The surface this nanobody covers, on an HD domain-containing protein from Vibrio, is made of helices and adjoining loops, and it mixes hydrophobic side chains with charged ones.

Target sequence: MAIYSIASACHRNQKFEDERYINHLSRVSKKVAAVFRTDDKDANYLLHDIAWLKDVFVMTGCSIETINSRLSRYHLYDRMMEALEAISQKQGEQDSDYFERCSRNPIALKVKIAETMVKVEERIMYQDIGMAKFYTDRLNLLLSIYEEKQF

Starting nanobody: QVQLVESGGGSVQAGGSLRLSCAASGSTLNILVFGWFRQAPGKEREGVAALGTLNGRTYYADSVKGRFTVSLDNAKNTVYLQMNSLKPEDTALYYCAASLRLPEDLSDPSEYDYWGQGTQVTVSA

A model of the two together, with the target as the first chain:
């Protein structure tokens, strides 16, 4: 599928610890599917696609023009690009401002939560307790934003 | 698979208290939300309270806020619903539910994956 091919190409030279970075993205994709699956099939497709593409603009030299040239006929393209913009922290953007902005896009917020759950698990696996606590605190903040919307 | 077993239902006079228990067993580590629901005769099942397992946050329907408290004992894998200042309108069959997802609507029964058999609560005037 075009989404995986784009992510794989953009991240081809990147590592996560002793493995390829796309292995991290795969764990995020599986997590978002497990905890946020819904009856809205388009939302499920967007969650999957954003999980793979979330870091292309902030970690790679891949440009918005590269994404546009490959995905311009994708029927969810506009929603996908809105979510990608929302989840991509801007240069110089403070974390608190970023989380507020990210949280305004439902797809981006859900992928960010799933990513943060995965990062807690990864930091525990690598026995990095300080960073595991950091991501746990971040997860609690994101969950409070998400859960406040829903009873 | 997860199994949920409620207990603690019964009859009480208005103004009284009851505590419901929901014992969870099986593959419980993946549970992200516990919910309490109730159904009175002739009415639809409605959400009463919910608890998120990752951060311990609790949520309540407006009709029970301030009177009901949901809590979790992780060591016993048991969720409680403490019901105080009970009213005849609280009479219903109460259900425990669990979700392996993070629901968008905590009061929506379709977002919960596992259900108990229910325990009857009857509040006399």
């Amino acid at each position: 599928m075009a989404i995986y091919s784009i992510a794989s190409a953009c991240h081809r030279n990147q590592k996560f610890e002793d493995e390829r970075y796309i292995n991290h993205l795969s764990r995020v994709s599986k997590k978002v599917a497990a905890v946020f699956r819904t009856d809205d099939k388009d939302a499920n497709y967007l969650l999957h696609d954003i999980a793979w593409l979330k870091d292309v603009f902030v970690m790679t030299g891949c440009s918005i023009e590269t994404i546009n040239s490959r995905l311009s006929r994708y029927h969810l393209y506009d929603r996908m690009m809105e979510a990608l913009e929302a989840i991509s922290q801007k240069q110089g953007e403070q974390d608190s401002d970023y989380f507020e902005r990210c949280s305004r896009n439902p797809i981006a917020l859900k992928v960010k939560i799933a990513e943060t759950m995965v990062k807690v698990e990864e930091r525990i696996m690598y026995q990095d307790i300080g960073m595991a606590k950091f991501y746990t605190d971040r997860l609690n903040l994101l969950l409070s934003i998400y859960e406040e919307k829903q009873f | 698979q997860v199994q949920l077993v409620e207990s603690g239902g019964g009859s009480v006079q208005a103004g009284g208290s009851l505590r419901l228990s929901c014992a969870a067993s099986g593959s419980t580590l993946n549970i992200l939300v516990f919910g309490w629901f109730r159904q009175a005769p002739g009415k639809e099942r409605e959400g009463v309270a919910a608890l998120g397992t990752l951060n311990g946050r609790t949520y309540y329907a407006d009709s029970v806020k301030g009177r009901f408290t949901v809590s979790l004992d992780n060591a016993k894998n048991t969720v409680y619903l403490q019901m105080n200042s009970l009213k005849p309108e609280d009479t219903a069959l109460y259900y425990c539910a669990a979700s392996l997802r993070l629901p968008e609507d905590l009061s929506d029964p379709s977002e919960y994956d596992y259900w108990g058999q229910g325990t009857q609560v009857t509040v006399s005037a």

Numbering runs sequentially along each chain and follows no antibody scheme. At the outset, CDR1 touches target Val35, CDR2 lies near target Leu143 and Glu147, and CDR3 reaches from target Val35 to Phe151. Every structure and effect on binding described here is predicted by computation, not measured. Each candidate is made from the working design, the best so far, and compared with it.

The first candidate changes Tyr59 to Trp in CDR2 and Glu104 to Asp in CDR3. Tyr59 hydrogen-bonds to target Glu147 and rests on Phe151, while Glu104 forms a salt bridge with target Lys110. The modelled interface deteriorates sharply. No reliable pose emerges, so neither mutation can be singled out.

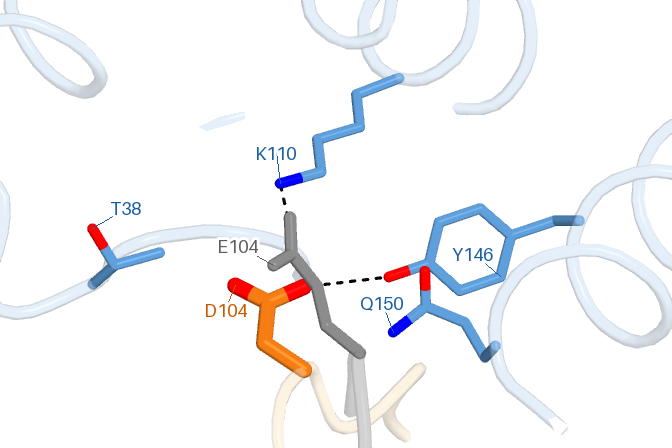
Glu104 to Asp is shown near target Lys110, Tyr146 and Gln150, with the old side chain gray, the new one orange and target residues blue. Throughout, dashed lines are the polar contacts of just the one model drawn; the discussion ignores those that don't recur across predictions.

Next come Pro103 to Gly and Asp105 to Arg in CDR3. The proline's backbone hydrogen-bonds to target Tyr146, and the aspartate grazes target Gln150. The modelled interface is essentially unchanged, and neither mutation is kept. Gly103 preserves the bond, plausibly because it needs no side chain, while Arg105 finds no lasting partner.

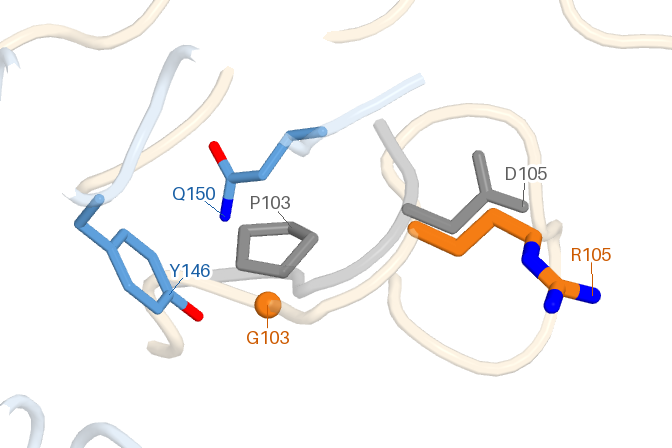
Pro103 to Gly and Asp105 to Arg appear beside target Tyr146 and Gln150.

Leu32 to Met in CDR1 and Arg57 to Asn in CDR2 replace residues lying against target Val35 and Ser144, respectively. Here the modelled interface deteriorates. Asn57 hydrogen-bonds to Ser144, but Met32 loses hold of the target, so the new bond may not repay the lost packing.

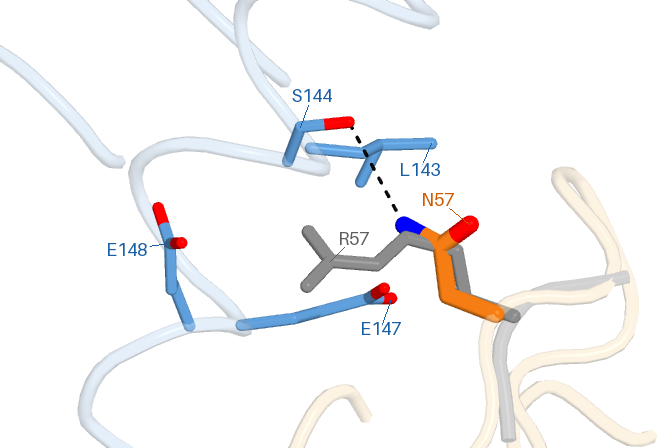
Arg57 to Asn is drawn with target Ser144 and Glu147.

Asn55 to Tyr alters a CDR2 residue that hydrogen-bonds to target Glu147. A large deterioration of the modelled interface follows. The nanobody cannot be placed with confidence, leaving no contacts to explain why.

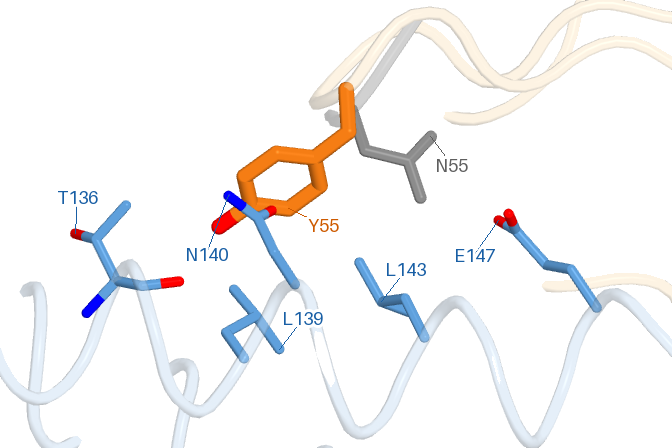
Asn55 to Tyr is laid onto the earlier pose, near target Asn140, Leu143 and Glu147.

Another candidate combines Asn55 to Tyr with Asp105 to Arg, at positions that bond to target Glu147 and brush target Gln150. The modelled interface improves greatly, and this becomes the working design. Tyr55 lies across target Thr136, Leu139, Asn140 and Leu143, hydrogen-bonding to the backbones of Thr136 and Asn140. Binder Arg57 gains bonds to Asn140 and a salt bridge with Glu147. Broader coverage of the helix probably helps, yet the tyrosine alone fails and Arg105 has no steady partner. The contacts do not explain why the pair succeeds.

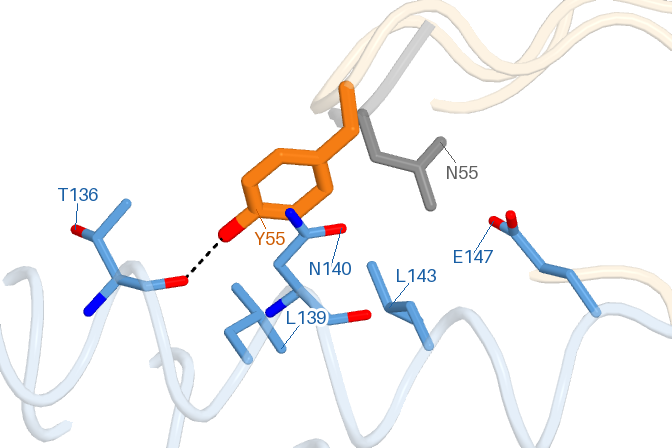
Asn55 to Tyr is shown with target Thr136, Leu139, Asn140 and Leu143.

In CDR3, Leu106 to Met and Ser107 to Phe change two residues resting on target Phe151. The modelled interface deteriorates badly. Neither replacement holds a contact, the pose shifts, and binder Tyr55 loses its bonds to the helix. The new side chains may fit poorly around Phe151.

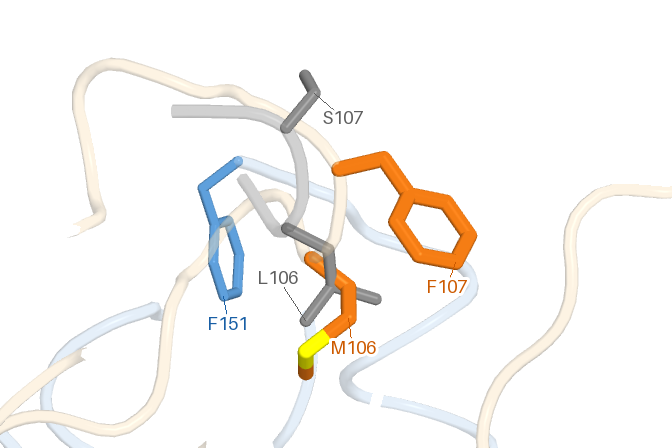
Leu106 to Met and Ser107 to Phe appear with target Phe151.

Arg57 to His is paired with Leu102 to Ile in CDR3. The arginine engages target Asn140, Ser144 and Glu147; the leucine touches target Phe36 and Leu143 and bonds through its backbone to Val35 and Tyr146. The result is a steep deterioration of the modelled interface. His57 lacks the salt bridge, and Ile102 keeps the Val35 bond but leaves Leu143. Either histidine's shorter reach or isoleucine's branching near the backbone could be responsible.

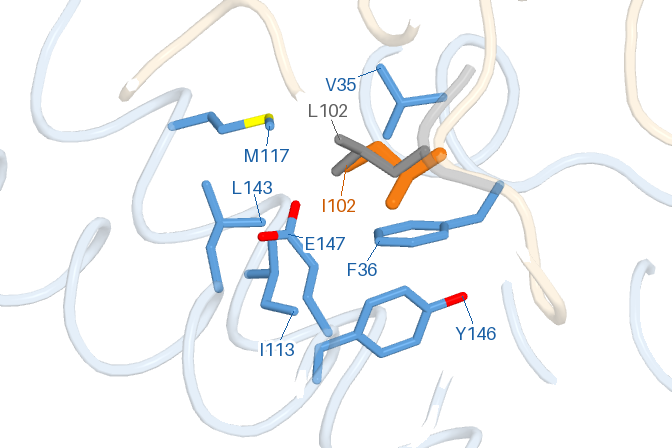
Leu102 to Ile is drawn among target Val35, Phe36, Leu143 and Tyr146.

Pro103 to Tyr replaces a residue that now only skims target Tyr146. The modelled interface deteriorates severely, with no dependable pose. Since glycine was tolerated here in an earlier pair, bulk seems a likelier cause than lost rigidity.

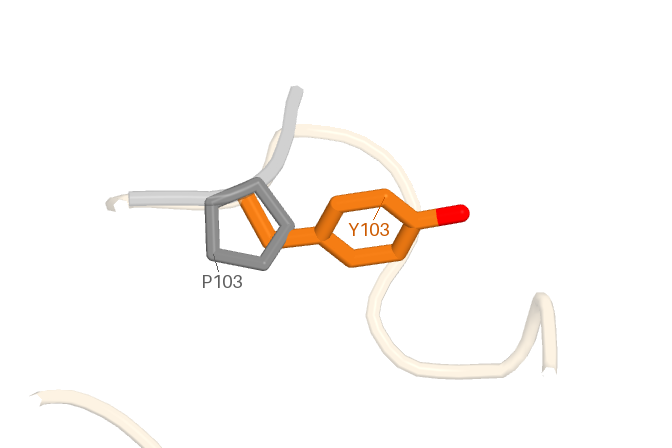
Pro103 to Tyr is shown with no target residue close enough to draw.

Tyr55 to Asn and Arg57 to Leu change the CDR2 residues that together span target Thr136 to Glu147. With them, the modelled interface deteriorates greatly. Asn55 regains its bond to Glu147 and touches target Asn140, while Leu57 meets only target Ser144. Losing most of the helix packing along with the salt bridge is the likely cost.

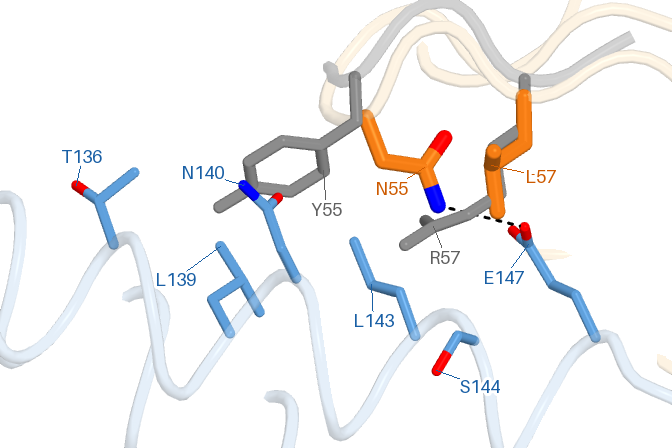
Tyr55 to Asn and Arg57 to Leu appear with target Thr136, Asn140, Ser144 and Glu147.

Leu106 to Pro alters a contact with target Phe151. The modelled interface deteriorates drastically, and the nanobody's placement becomes uncertain. Proline's constrained backbone may distort CDR3.

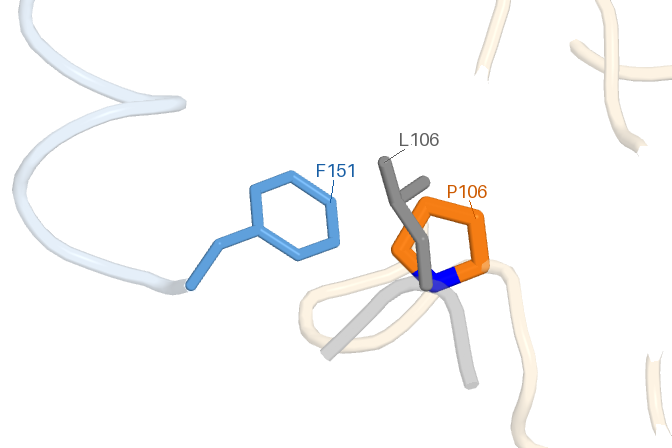
Leu106 to Pro is drawn beside target Phe151.

Arg57 to Tyr exchanges the side chain that bonds to target Asn140 and pairs with Glu147. Deterioration of the modelled interface is large, and no convincing pose is found. A neutral ring presumably cannot stand in for a flexible, positive side chain.

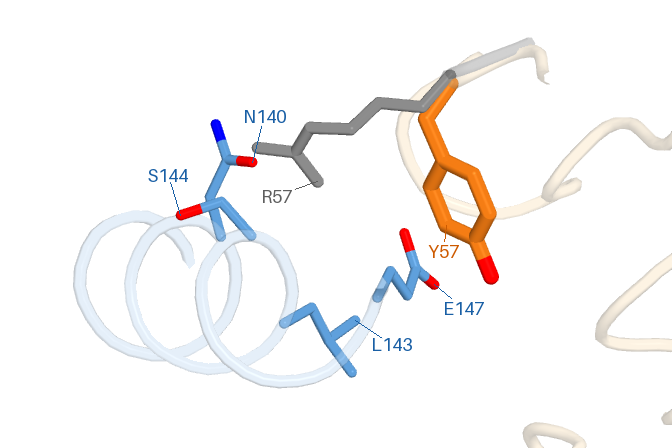
Arg57 to Tyr is laid onto the earlier pose, beside target Asn140, Ser144 and Glu147.

Leu106 to Lys puts a charge where leucine leans on target Phe151. The modelled interface improves, and the mutation joins the working design. Lys106 forms a salt bridge with target Glu147, and binder Glu104 gains contacts with target Tyr146. Lysine's length probably lets it give that acid a second positive partner.

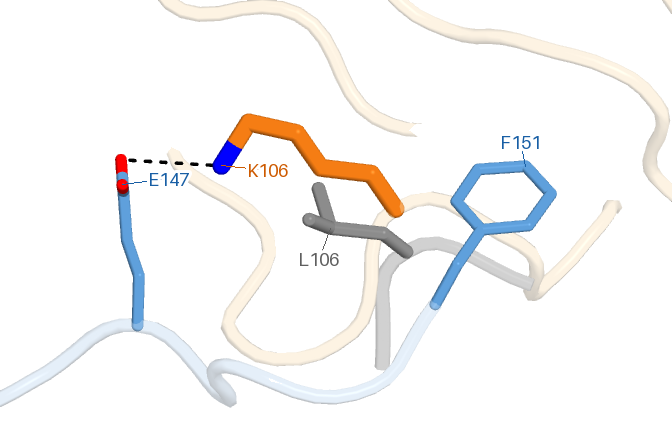
Leu106 to Lys is shown with target Glu147 and Phe151.

Arg101 to Gln and Arg105 to Lys both fall in CDR3. Arg101 lies against target Val35 and the like-charged Arg37, while Arg105 lightly brushes target Glu148, Gln150 and Phe151. The modelled interface deteriorates. Gln101 keeps the packing and bonds to the Arg37 backbone, and Lys105 rests on Phe151. These seemingly favorable contacts leave the decline unexplained.

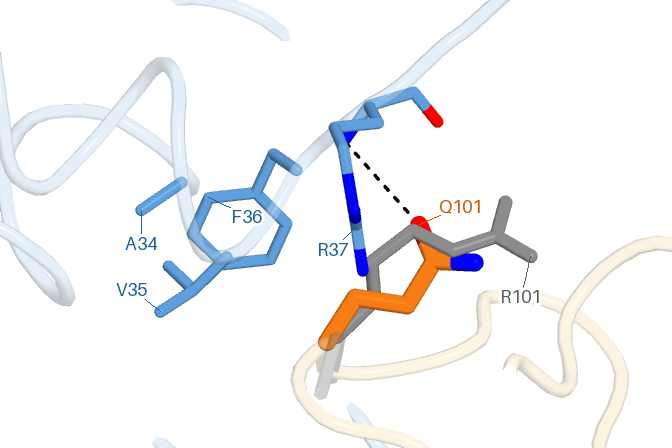
Arg101 to Gln appears near target Val35 and Arg37.

Tyr59 to Phe removes a hydroxyl bonded to target Glu147, and Glu104 to Gln neutralizes a residue contacting target Tyr146 and Glu148. Together they improve the modelled interface, and both are carried forward. Phe59 stays on target Phe151, while Gln104 adds a bond to the Tyr146 backbone and packing against Glu148. Removing negative charge beside acidic residues may help, though neither mutation is tested alone.

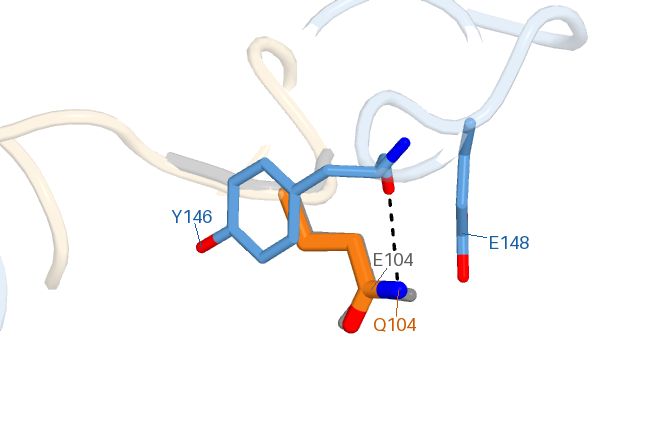
Glu104 to Gln is drawn with target Tyr146 and Glu148.

Leu102 to Tyr comes with Lys106 to His. The leucine nestles among target Val35, Phe36, Met117 and Leu143, and the lysine meets target Glu147 and Phe151. The modelled interface deteriorates sharply. Tyr102 hydrogen-bonds to Glu147 but leaves Met117, His106 makes no salt bridge, and binder Tyr55 loses its helix bonds. Crowding and lost charge may both contribute.

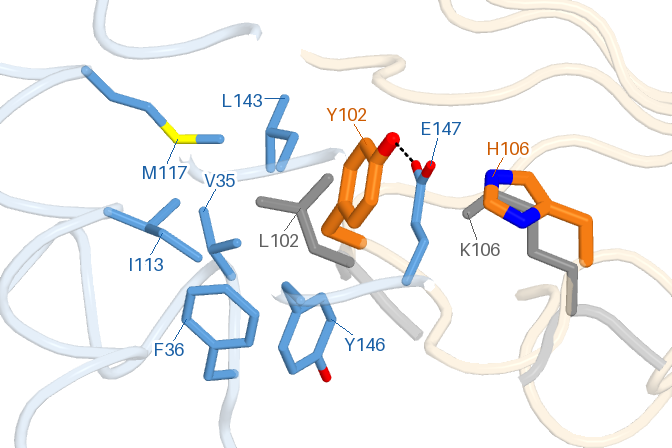
Leu102 to Tyr and Lys106 to His appear among target Phe36, Met117, Leu143 and Glu147.

Ala50 to Pro changes a small CDR2 residue touching target Phe151. This brings a severe deterioration of the modelled interface and no trustworthy pose. Proline, lacking a backbone NH, may disturb the local fold.

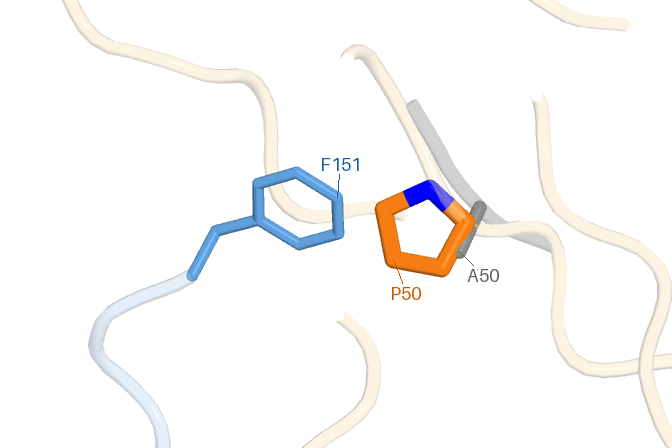
Ala50 to Pro is laid onto the earlier pose, next to target Phe151.

Arg57 to Ser and, in CDR3, Asp113 to Asn replace the salt-bridge partners of target Glu147 and Arg37, respectively. The modelled interface deteriorates heavily. Neither new residue keeps a stable contact and the nanobody shifts, suggesting that one or both bridges help position it.

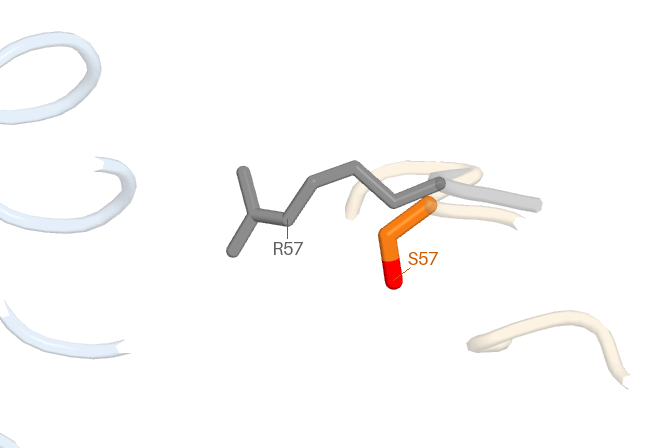
Arg57 to Ser is shown with the old binder laid onto the new pose and no target residue close enough to draw.

Pro103 to Phe and Ser107 to Val alter residues that graze target Tyr146 and rest on target Phe151, respectively. The modelled interface deteriorates. Phe103 still hardly reaches Tyr146, Val107 loses contact, and binder Leu102 comes away from target Met117 and Leu143. Added bulk may unseat the loop.

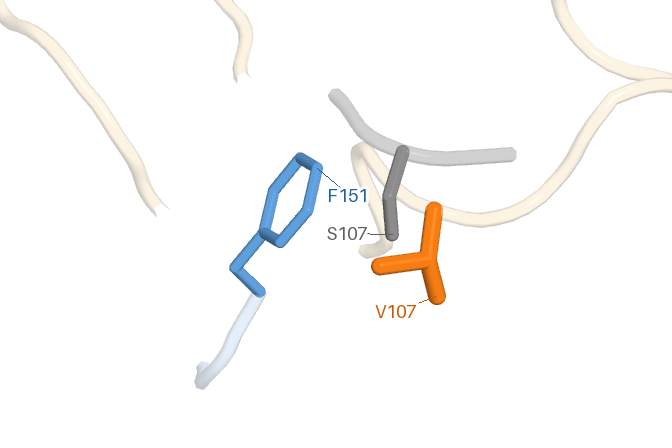
Ser107 to Val is drawn beside target Phe151.

The best design overall carries Asn55 to Tyr, Tyr59 to Phe, Glu104 to Gln, Asp105 to Arg and Leu106 to Lys. Its modelled interface is greatly improved over the start and is predicted with confidence.

Final sequence: QVQLVESGGGSVQAGGSLRLSCAASGSTLNILVFGWFRQAPGKEREGVAALGTLYGRTFYADSVKGRFTVSLDNAKNTVYLQMNSLKPEDTALYYCAASLRLPQRKSDPSEYDYWGQGTQVTVSA

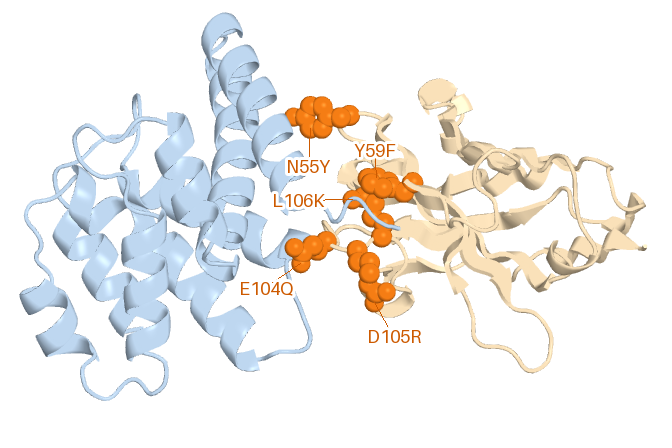
The whole final complex shows the target in pale blue and the binder in pale orange, with side chains that differ from the start as orange spheres.

Against this target, the predictions favor close hydrophobic packing bordered by complementary charges. Binder Tyr55 covers the helix from target Thr136 to Leu143, although its benefit appears only when it arrives with Arg105. Binder Leu102 fits the hydrophobic patch around target Phe36 and bonds backbone to backbone with target Val35. Long, positive side chains at binder positions 57 and 106 pair with target Glu147, while binder Asp113 pairs with target Arg37. Binder Ala50, Phe59 and Ser107 gather around target Phe151, and neutral Gln104, favored together with Phe59, bonds to the target backbone nearby.

The predictions disfavor proline at binder positions 50 and 106, aromatic bulk at 103, and every tested replacement of Arg57. Replacing binder Leu32, Arg101, Leu102, Ser107 or Asp113 also fares poorly, though that evidence comes only from paired mutations.